The target is a YwpF-like protein from Anoxybacillus.

Target sequence: MKTFKLVALTLLHEQKQDIPLIDGLIINKEDENKQWLIEAYVEQTYRELFTSLKESGATFDALVTISRKTNDPAHVRATVRSITIMSERMSVLMDATLVKRSNLAEVVLEDLVHRGLHGETLLQQFKEHMHTKRG

Starting minibinder sequence: QKRRRRKKKVFRFVFIDEETNNVYVVMVEVEVEVEEEEEEEINKKIIKKYIKKGRKKYGENLSAAVRLLETFVIEQ

The two are predicted to dock like this:
């Protein structure tokens, strides 16, 4: 088990929502399922948001920044496991797995093929999607 | 003169049962009167106390991650 500081959390559920953290924790259990535990300590103003995600059982995408705010975010797919209420604060525990770039490549390729692209056009569009993060 | 402060501390314990993968989040509020020089040692004693309590309550095969989340000065 290894632990890291969670310094930023952005939910990508329906819309992009930056979640201000009072504190955060990432636990890599180092198990065979490569599952992370993510804990966010937040203001209770976010109680309805996280309760809704928990009760619906929704799997959602999120961006998590680890250790330093200047680090690039990691993309995870997560569910809310539990919410622990205190006075003005709450702790949100989430189960998460890392979304690998190779899975993104497969999604992009499948989309382009579904649109009817093939040959050199397919290659060019695939390269543009995978190699450019500009604008 | 020594500067003793009455403080409220909020600790978060995340206990993980290594056998079942059950996770328990425990929040602990304590009030202490401390001098700045002794505060780290007192924090360590609080942490050890509540890890021991967690193992008695949730099982002996627990891993724990602990954070001191908040410290408030109350008076003095």
């Amino acid at each position: 088990m290894k632990t890291f500081k969670l310094v930023a959390l952005t939910l990508l559920h329906e819309q992009k929502q930056d979640i201000p953290l009072i504190d955060g924790l990432i636990i890599n259990k180092e198990d065979e399922n490569k599952q992370w535990l993510i804990e966010a300590y937040v203001e209770q103003t976010y109680r309805e948001l996280f309760t809704s995600l928990k009760e619906s059982g929704a799997t959602f995408d999120a961006l998590v920044t680890i250790s330093r705010k200047t680090n690039d975010p990691a993309h995870v797919r997560a569910t809310v496991r539990s919410i622990t209420i205190m006075s003005e604060r709450m702790s949100v525990l989430m189960d998460a797995t890392l979304v690998k770039r190779s899975n993104l490549a497969e999604v992009v390729l499948e989309d382009l093929v579904h649109r009817g692209l093939h040959g050199e056009t397919l290659l060019q569009q695939f390269k543009e999607h995978m190699h450019t993060k500009r604008g | 003169q020594k500067r003793r402060r009455r403080k409220k501390k909020v600790f978060r314990f995340v206990f993980i049962d290594e056998e079942t993968n059950n996770v328990y989040v425990v929040m602990v509020e304590v009030e202490v009167e401390v001098e700045e020089e002794e505060e780290e040692e007192i924090n360590k004693k609080i942490i050890k106390k509540y890890i021991k309590k967690g193992r008695k309550k949730y099982g002996e095969n627990l891993s724990a991650a602990v954070r001191l989340l908040e410290t408030f000065v109350i008076e003095q």

Every structure and binding outcome described here is a computational prediction, not a measurement.

Q: Estimate whether changing the starting binder's lysine 2 to arginine improves, impairs, or maintains binding.

A: It likely improves binding, and this becomes the best design so far. The contacts do not explain the gain, since neither side chain at this loop position steadily touches the target.

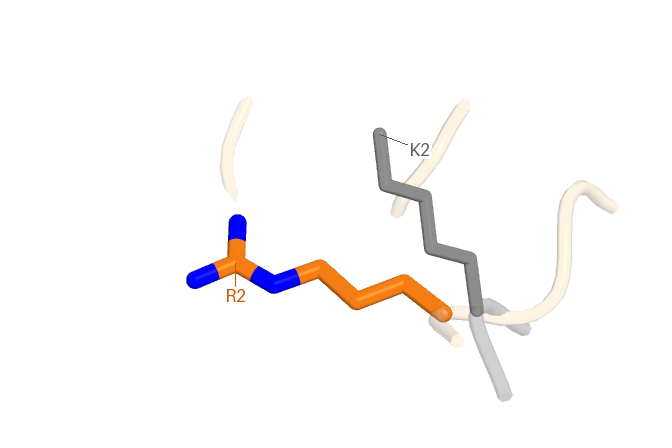
Lysine 2 to arginine, with the old binder laid onto the new pose, the old side chain gray and the new one orange; target residues, blue in close-ups, are too distant to appear here. The close-ups each come from a single predicted structure, whose polar contacts are dashed; a bond that most other predictions lack is treated as absent in the text.

Q: With Arg2 kept, assess whether arginine 12 to tyrosine damages binding to the target.

A: It does; predicted binding suffers badly. In the binder's first strand, Arg12 forms salt bridges with the target's Asp23 and Glu39 and lies against its Tyr41. With tyrosine, the binder has no reliably predicted position on the target. A neutral ring probably cannot replace a positive charge beside these acidic side chains.

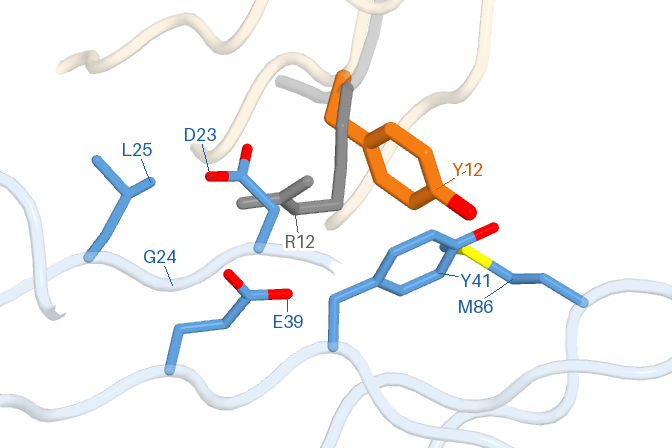
Arginine 12 to tyrosine, laid onto the earlier design's pose, with target Asp23, Glu39 and Tyr41.

Q: Rate arginine 12 to glutamine together with asparagine 21 to glutamine: helps, hurts, or neutral?

A: Hurts greatly, by prediction. Before the edits, binder Arg12 holds its salt bridges, while Asn21, in the second strand, hydrogen bonds to the target's Lys29 and, through backbone, to its Arg81. Afterward the complex cannot be modelled with confidence. Glutamine is polar but uncharged, so the lost charge at position 12 is a plausible cause, though the two edits are not separated.

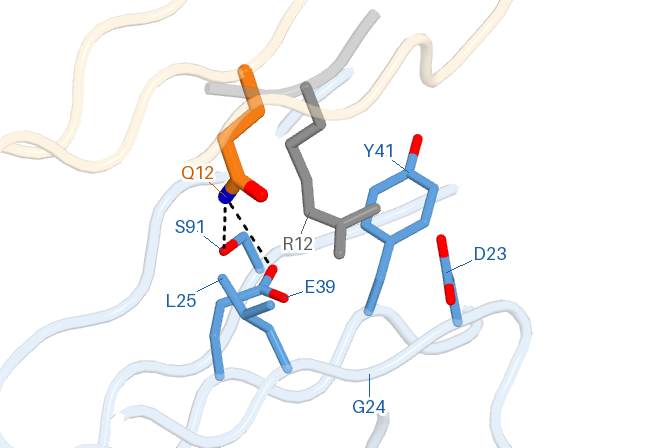
Arginine 12 to glutamine, with target Asp23, Glu39 and Tyr41.

Q: Would the binder bind better or worse after arginine 12 to tryptophan and arginine 67 to histidine?

A: Far worse, the prediction suggests, and no dependable pose emerges. Both binder arginines form salt bridges with target Asp23, with Arg67 reaching it from the third strand. Tryptophan is neutral and histidine usually is, so the pair probably leaves this acidic patch without a partner.

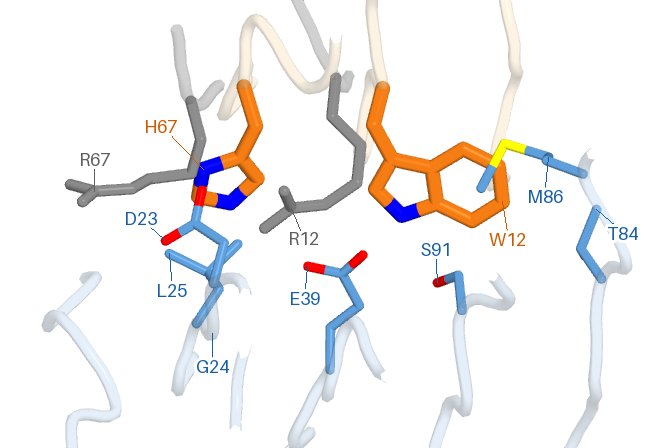
Arginine 12 to tryptophan and arginine 67 to histidine, with target Asp23, Leu25 and Glu39.

Q: Where does the arginine 67 to phenylalanine design land relative to the best design so far?

A: Below it in predicted binding. Binder Arg67 pairs with target Asp23 and touches Leu25, although it also sits near the target's positive Lys5. Phenylalanine still rests on Asp23 and Leu25 but cannot form a salt bridge, which may outweigh any relief from repulsion. Elsewhere, binder Arg12 and Val14 lose their packing against target Glu39, and new contacts from binder Glu18 and Asn21 apparently do not compensate.

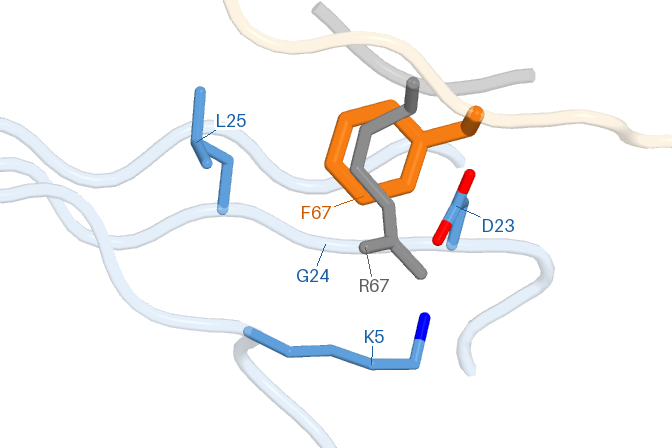
Arginine 67 to phenylalanine, with target Lys5, Asp23 and Leu25.

Q: Estimate whether valine 14 to glutamine improves, impairs, or maintains binding.

A: It is predicted to impair binding severely. Val14, in the binder's first strand, fits against target Leu25 and Glu39, whereas the glutamine design cannot be placed with confidence. Valine is compact and favors strands, so a longer polar side chain may disturb both the packing and the strand.

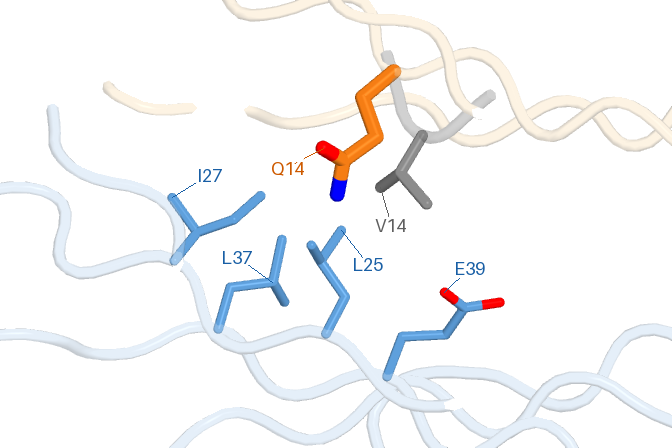
Valine 14 to glutamine, with target Leu25, Ile27, Leu37 and Glu39.

Q: Assess whether isoleucine 16 to methionine damages binding to the target.

A: It doesn't; modelled binding is about the same, and isoleucine stays. From the first strand, binder Ile16 touches the target's Met1, Ile27 and Leu37. Methionine keeps Met1 and exchanges the others for Lys29, which suggests that this hydrophobic patch accepts more than one shape.

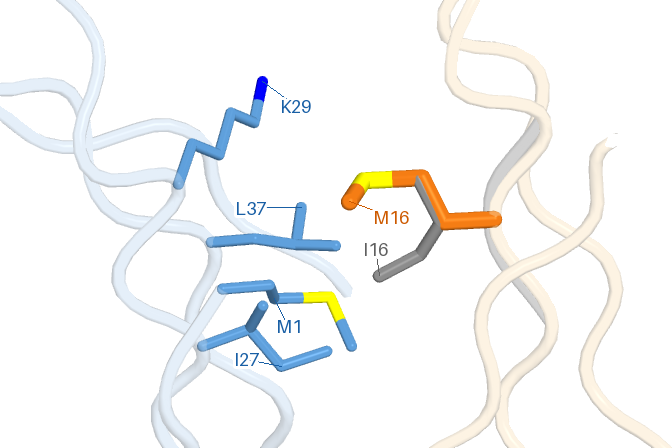
Isoleucine 16 to methionine, with target Met1, Ile27, Lys29 and Leu37.

Q: Rate valine 23 to alanine: helps, hurts, or neutral?

A: Helps greatly, by prediction, and the edit joins Arg2 in the best design so far. Val23, in the binder's second strand, presses against target Leu37 and Leu93, while alanine only grazes these and Arg81. Nearby binder Val25 now settles onto target Ser91 and Leu93, although binder Val14 loses target Leu25. The smaller side chain may let the strand seat more closely.

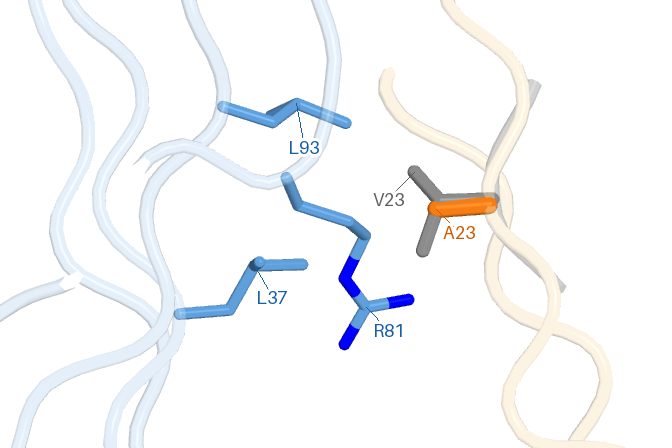
Valine 23 to alanine, with target Leu37, Arg81 and Leu93.

Q: Would the binder bind better or worse after alanine 64 to glycine?

A: Worse, according to the prediction. Either residue at this third-strand position only brushes target Met1, so the contacts offer no explanation. Glycine's flexibility might make the strand less stable.

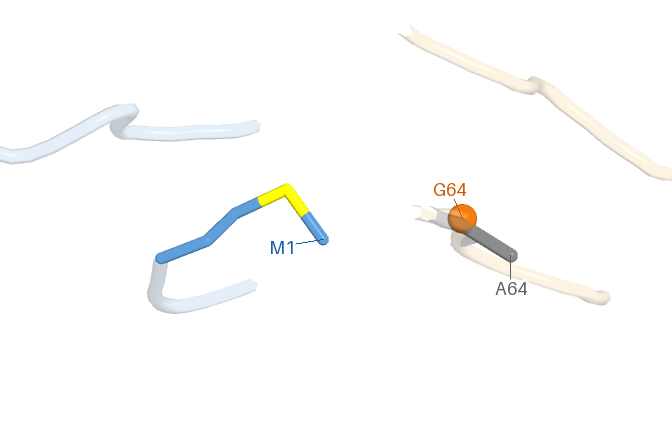
Alanine 64 to glycine, with target Met1.

Q: Where does the alanine 65 to serine design land relative to the best design so far?

A: Far below it in computed binding. Ala65, in the binder's third strand, nestles against the target's Thr3, Leu25 and Ile27, but serine makes no lasting contact. Its hydroxyl is probably costly to bury against this largely nonpolar surface.

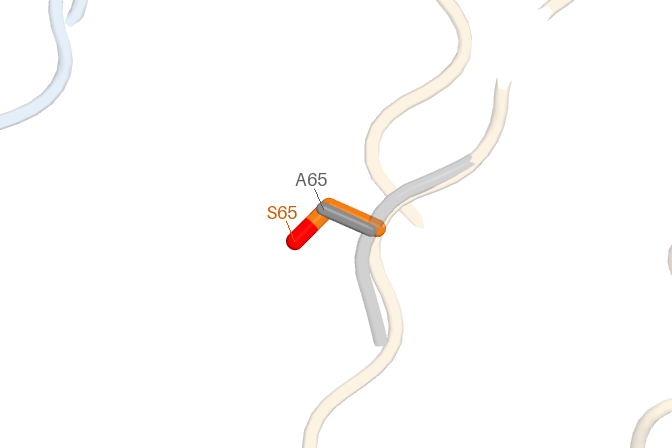
Alanine 65 to serine, with the old binder laid onto the new pose and no target residue near enough to draw.

Q: Estimate whether alanine 64 to phenylalanine improves, impairs, or maintains binding.

A: It likely impairs binding, so alanine stays. Despite its size, the ring only skims target Met1, as alanine does, and binder Val25 loses contact with target Ser91. Both a smaller and a larger residue fare worse here, perhaps because alanine better suits the binder's local structure.

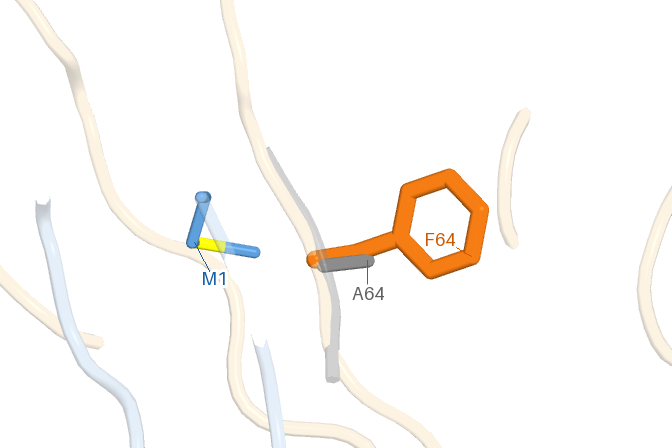
Alanine 64 to phenylalanine, with target Met1.

Q: Assess whether valine 25 to leucine together with arginine 67 to leucine damages binding to the target.

A: It does; predicted binding falls sharply. In the second strand, binder Val25 meets target Met86, Ser91 and Leu93, while leucine keeps Ser91 and reaches Glu39 and Thr84 instead. Binder Leu67 touches only target Asp23, without the old salt bridge. Binder Val14 and Ala65 also lose packing. Extra bulk at 25, lost charge at 67, or both could be responsible.

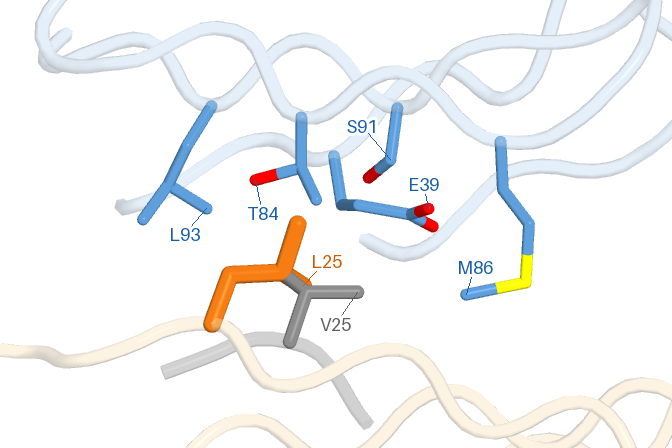
Valine 25 to leucine, with target Glu39, Thr84, Met86, Ser91 and Leu93.

Q: Rate glutamate 31 to aspartate together with arginine 67 to glutamate: helps, hurts, or neutral?

A: Helps, by a wide predicted margin, and both edits are carried forward. Reversing the charge at binder position 67 swaps its partners: glutamate forms a salt bridge with target Lys5 and now has target Asp23 as a like-charged neighbor. The pose shifts, bringing binder Lys8 into a hydrogen bond with target Ser87 and binder Val10 onto target Tyr41. Binder Arg12 loses its former packing but retains its salt bridges.

Position 31, in the second strand, has no steady target contact before or after. That makes Glu67 the likelier cause, but neither edit is tested alone.

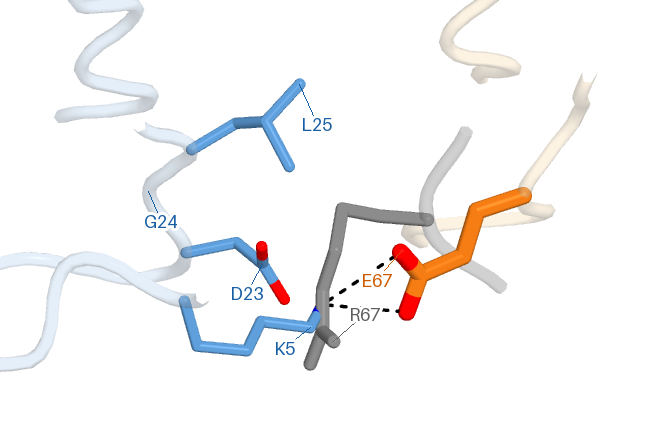
Arginine 67 to glutamate, with target Lys5, Asp23 and Leu25.

Q: Would the binder bind better or worse after valine 10 to isoleucine and arginine 12 to proline?

A: Much worse, as modelled, with no trustworthy placement on the target. In the first strand, binder Val10 rests on target Tyr41 and Met86, and binder Arg12 bridges target Asp23 and Glu39. Proline removes the charge and lacks the backbone hydrogen used in strand pairing. It is the stronger suspect, though isoleucine's share is unknown.

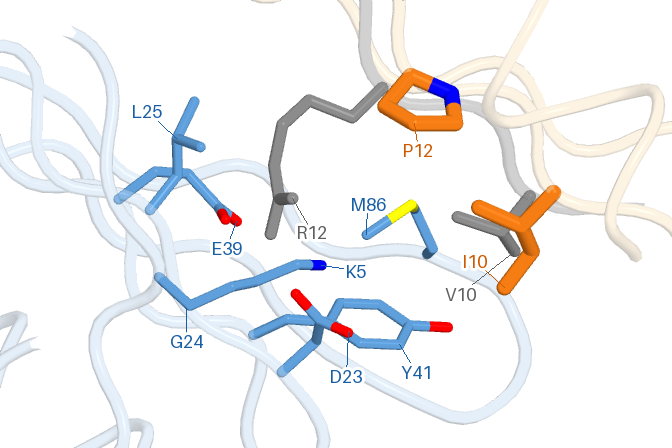
Valine 10 to isoleucine and arginine 12 to proline, laid onto the earlier design's pose, with target Asp23, Glu39, Tyr41 and Met86.

Q: Where does the leucine 69 to phenylalanine design land relative to the best design so far?

A: Far below it, by prediction. Leu69, in the binder's third strand, lies against target Asp23 and Tyr41; phenylalanine trades Tyr41 for Ile22. The binder shifts, its Arg12 returns to its earlier packing, and its Lys8 loses the hydrogen bond to target Ser87. The ring may be too bulky for the previous arrangement.

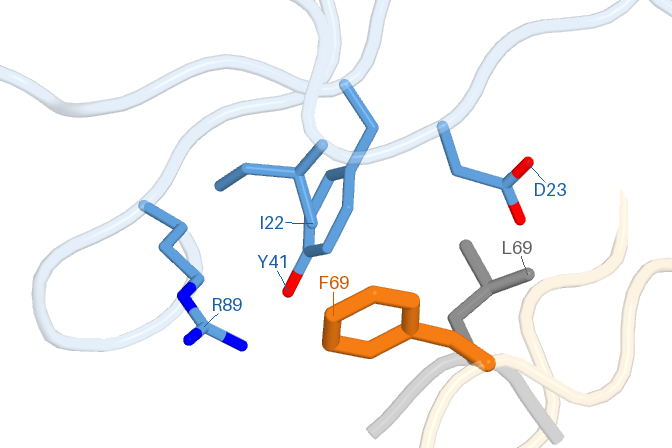
Leucine 69 to phenylalanine, with target Ile22, Asp23, Tyr41 and Arg89.

Q: Estimate whether asparagine 22 to valine improves, impairs, or maintains binding.

A: It likely maintains binding, and the edit is not kept. Both residues at this second-strand position make only glancing contact with target Met1, so polarity here seems to matter little.

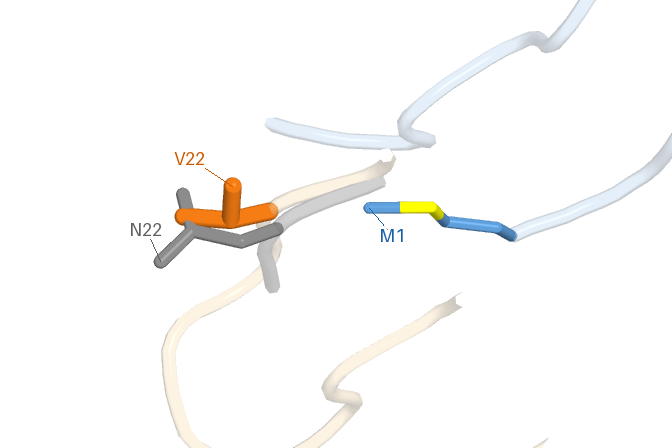
Asparagine 22 to valine, with target Met1.

Q: Assess whether alanine 23 to asparagine damages binding to the target.

A: It does; expected binding suffers greatly. In the current pose, binder Ala23 sits against target Met1 and Ile27. Asparagine touches the same residues, but binder Val10 loses target Met86 and binder Met27 loses target Glu39. As with valine earlier, a larger side chain may keep the binder from seating well, and a polar amide is also a poor match for these nonpolar neighbors.

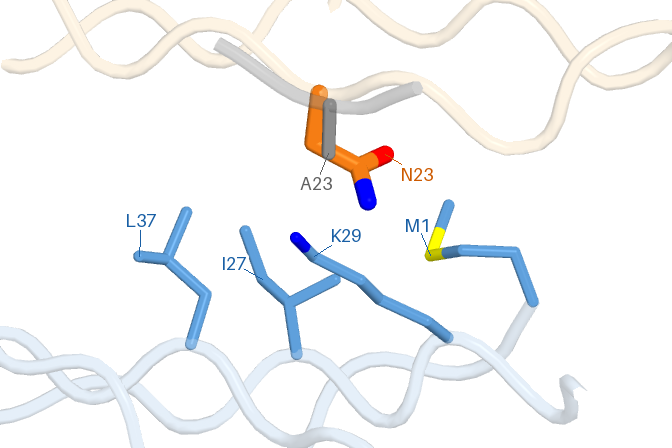
Alanine 23 to asparagine, with target Met1, Ile27, Lys29 and Leu37.

Q: Rate asparagine 21 to leucine: helps, hurts, or neutral?

A: Roughly neutral in the prediction, so asparagine stays. Binder Asn21 touches target Met1 and hydrogen bonds to the backbone of target Lys29. Leucine gives up that bond but contacts target Asp31 as well as Met1, and binder Glu18 gains a hydrogen bond to the backbone of that methionine. The gains and losses may cancel.

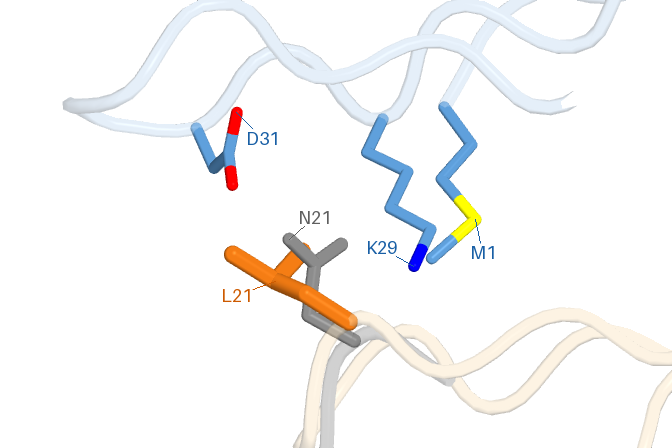
Asparagine 21 to leucine, with target Met1, Lys29 and Asp31.

The best design overall carries lysine 2 to arginine, valine 23 to alanine, glutamate 31 to aspartate and arginine 67 to glutamate. It is predicted to bind far better than the starting binder, and its interface is modelled with confidence.

Final sequence: QRRRRRKKKVFRFVFIDEETNNAYVVMVEVDVEVEEEEEEEINKKIIKKYIKKGRKKYGENLSAAVELLETFVIEQ

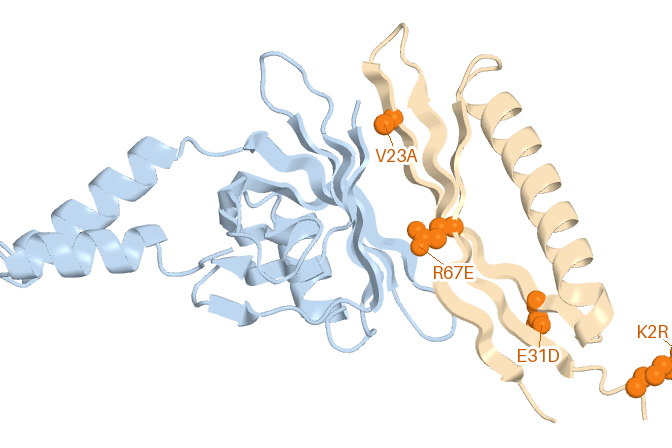
The final complex, with the target pale blue, the binder pale orange and the side chains that differ from the start as orange spheres.

Against this target, the predictions favor three binder strands that combine paired charges with compact nonpolar side chains. They favor arginine at binder position 12, facing target Asp23 and Glu39, and a residue able to form a salt bridge at 67, where glutamate facing target Lys5 does best, tested only alongside binder Asp31. Alanine suits binder positions 23, 64 and 65, valine suits 14 and possibly 25, and leucine suits 69, against target Tyr41. In the final model, binder Val10 and Met27 cover target Tyr41 and Met86, binder Lys8 and Glu29 hydrogen bond to target Ser87, and binder Glu70 and Phe72 meet target Arg89, though none of these is tested alone.

Binder positions 16, 21 and 22 tolerate the nonpolar replacements tried. The predictions argue against giving up Arg12, leaving 67 uncharged, placing polar groups at 14, 23 or 65, and adding bulk at 23, 64 or 69.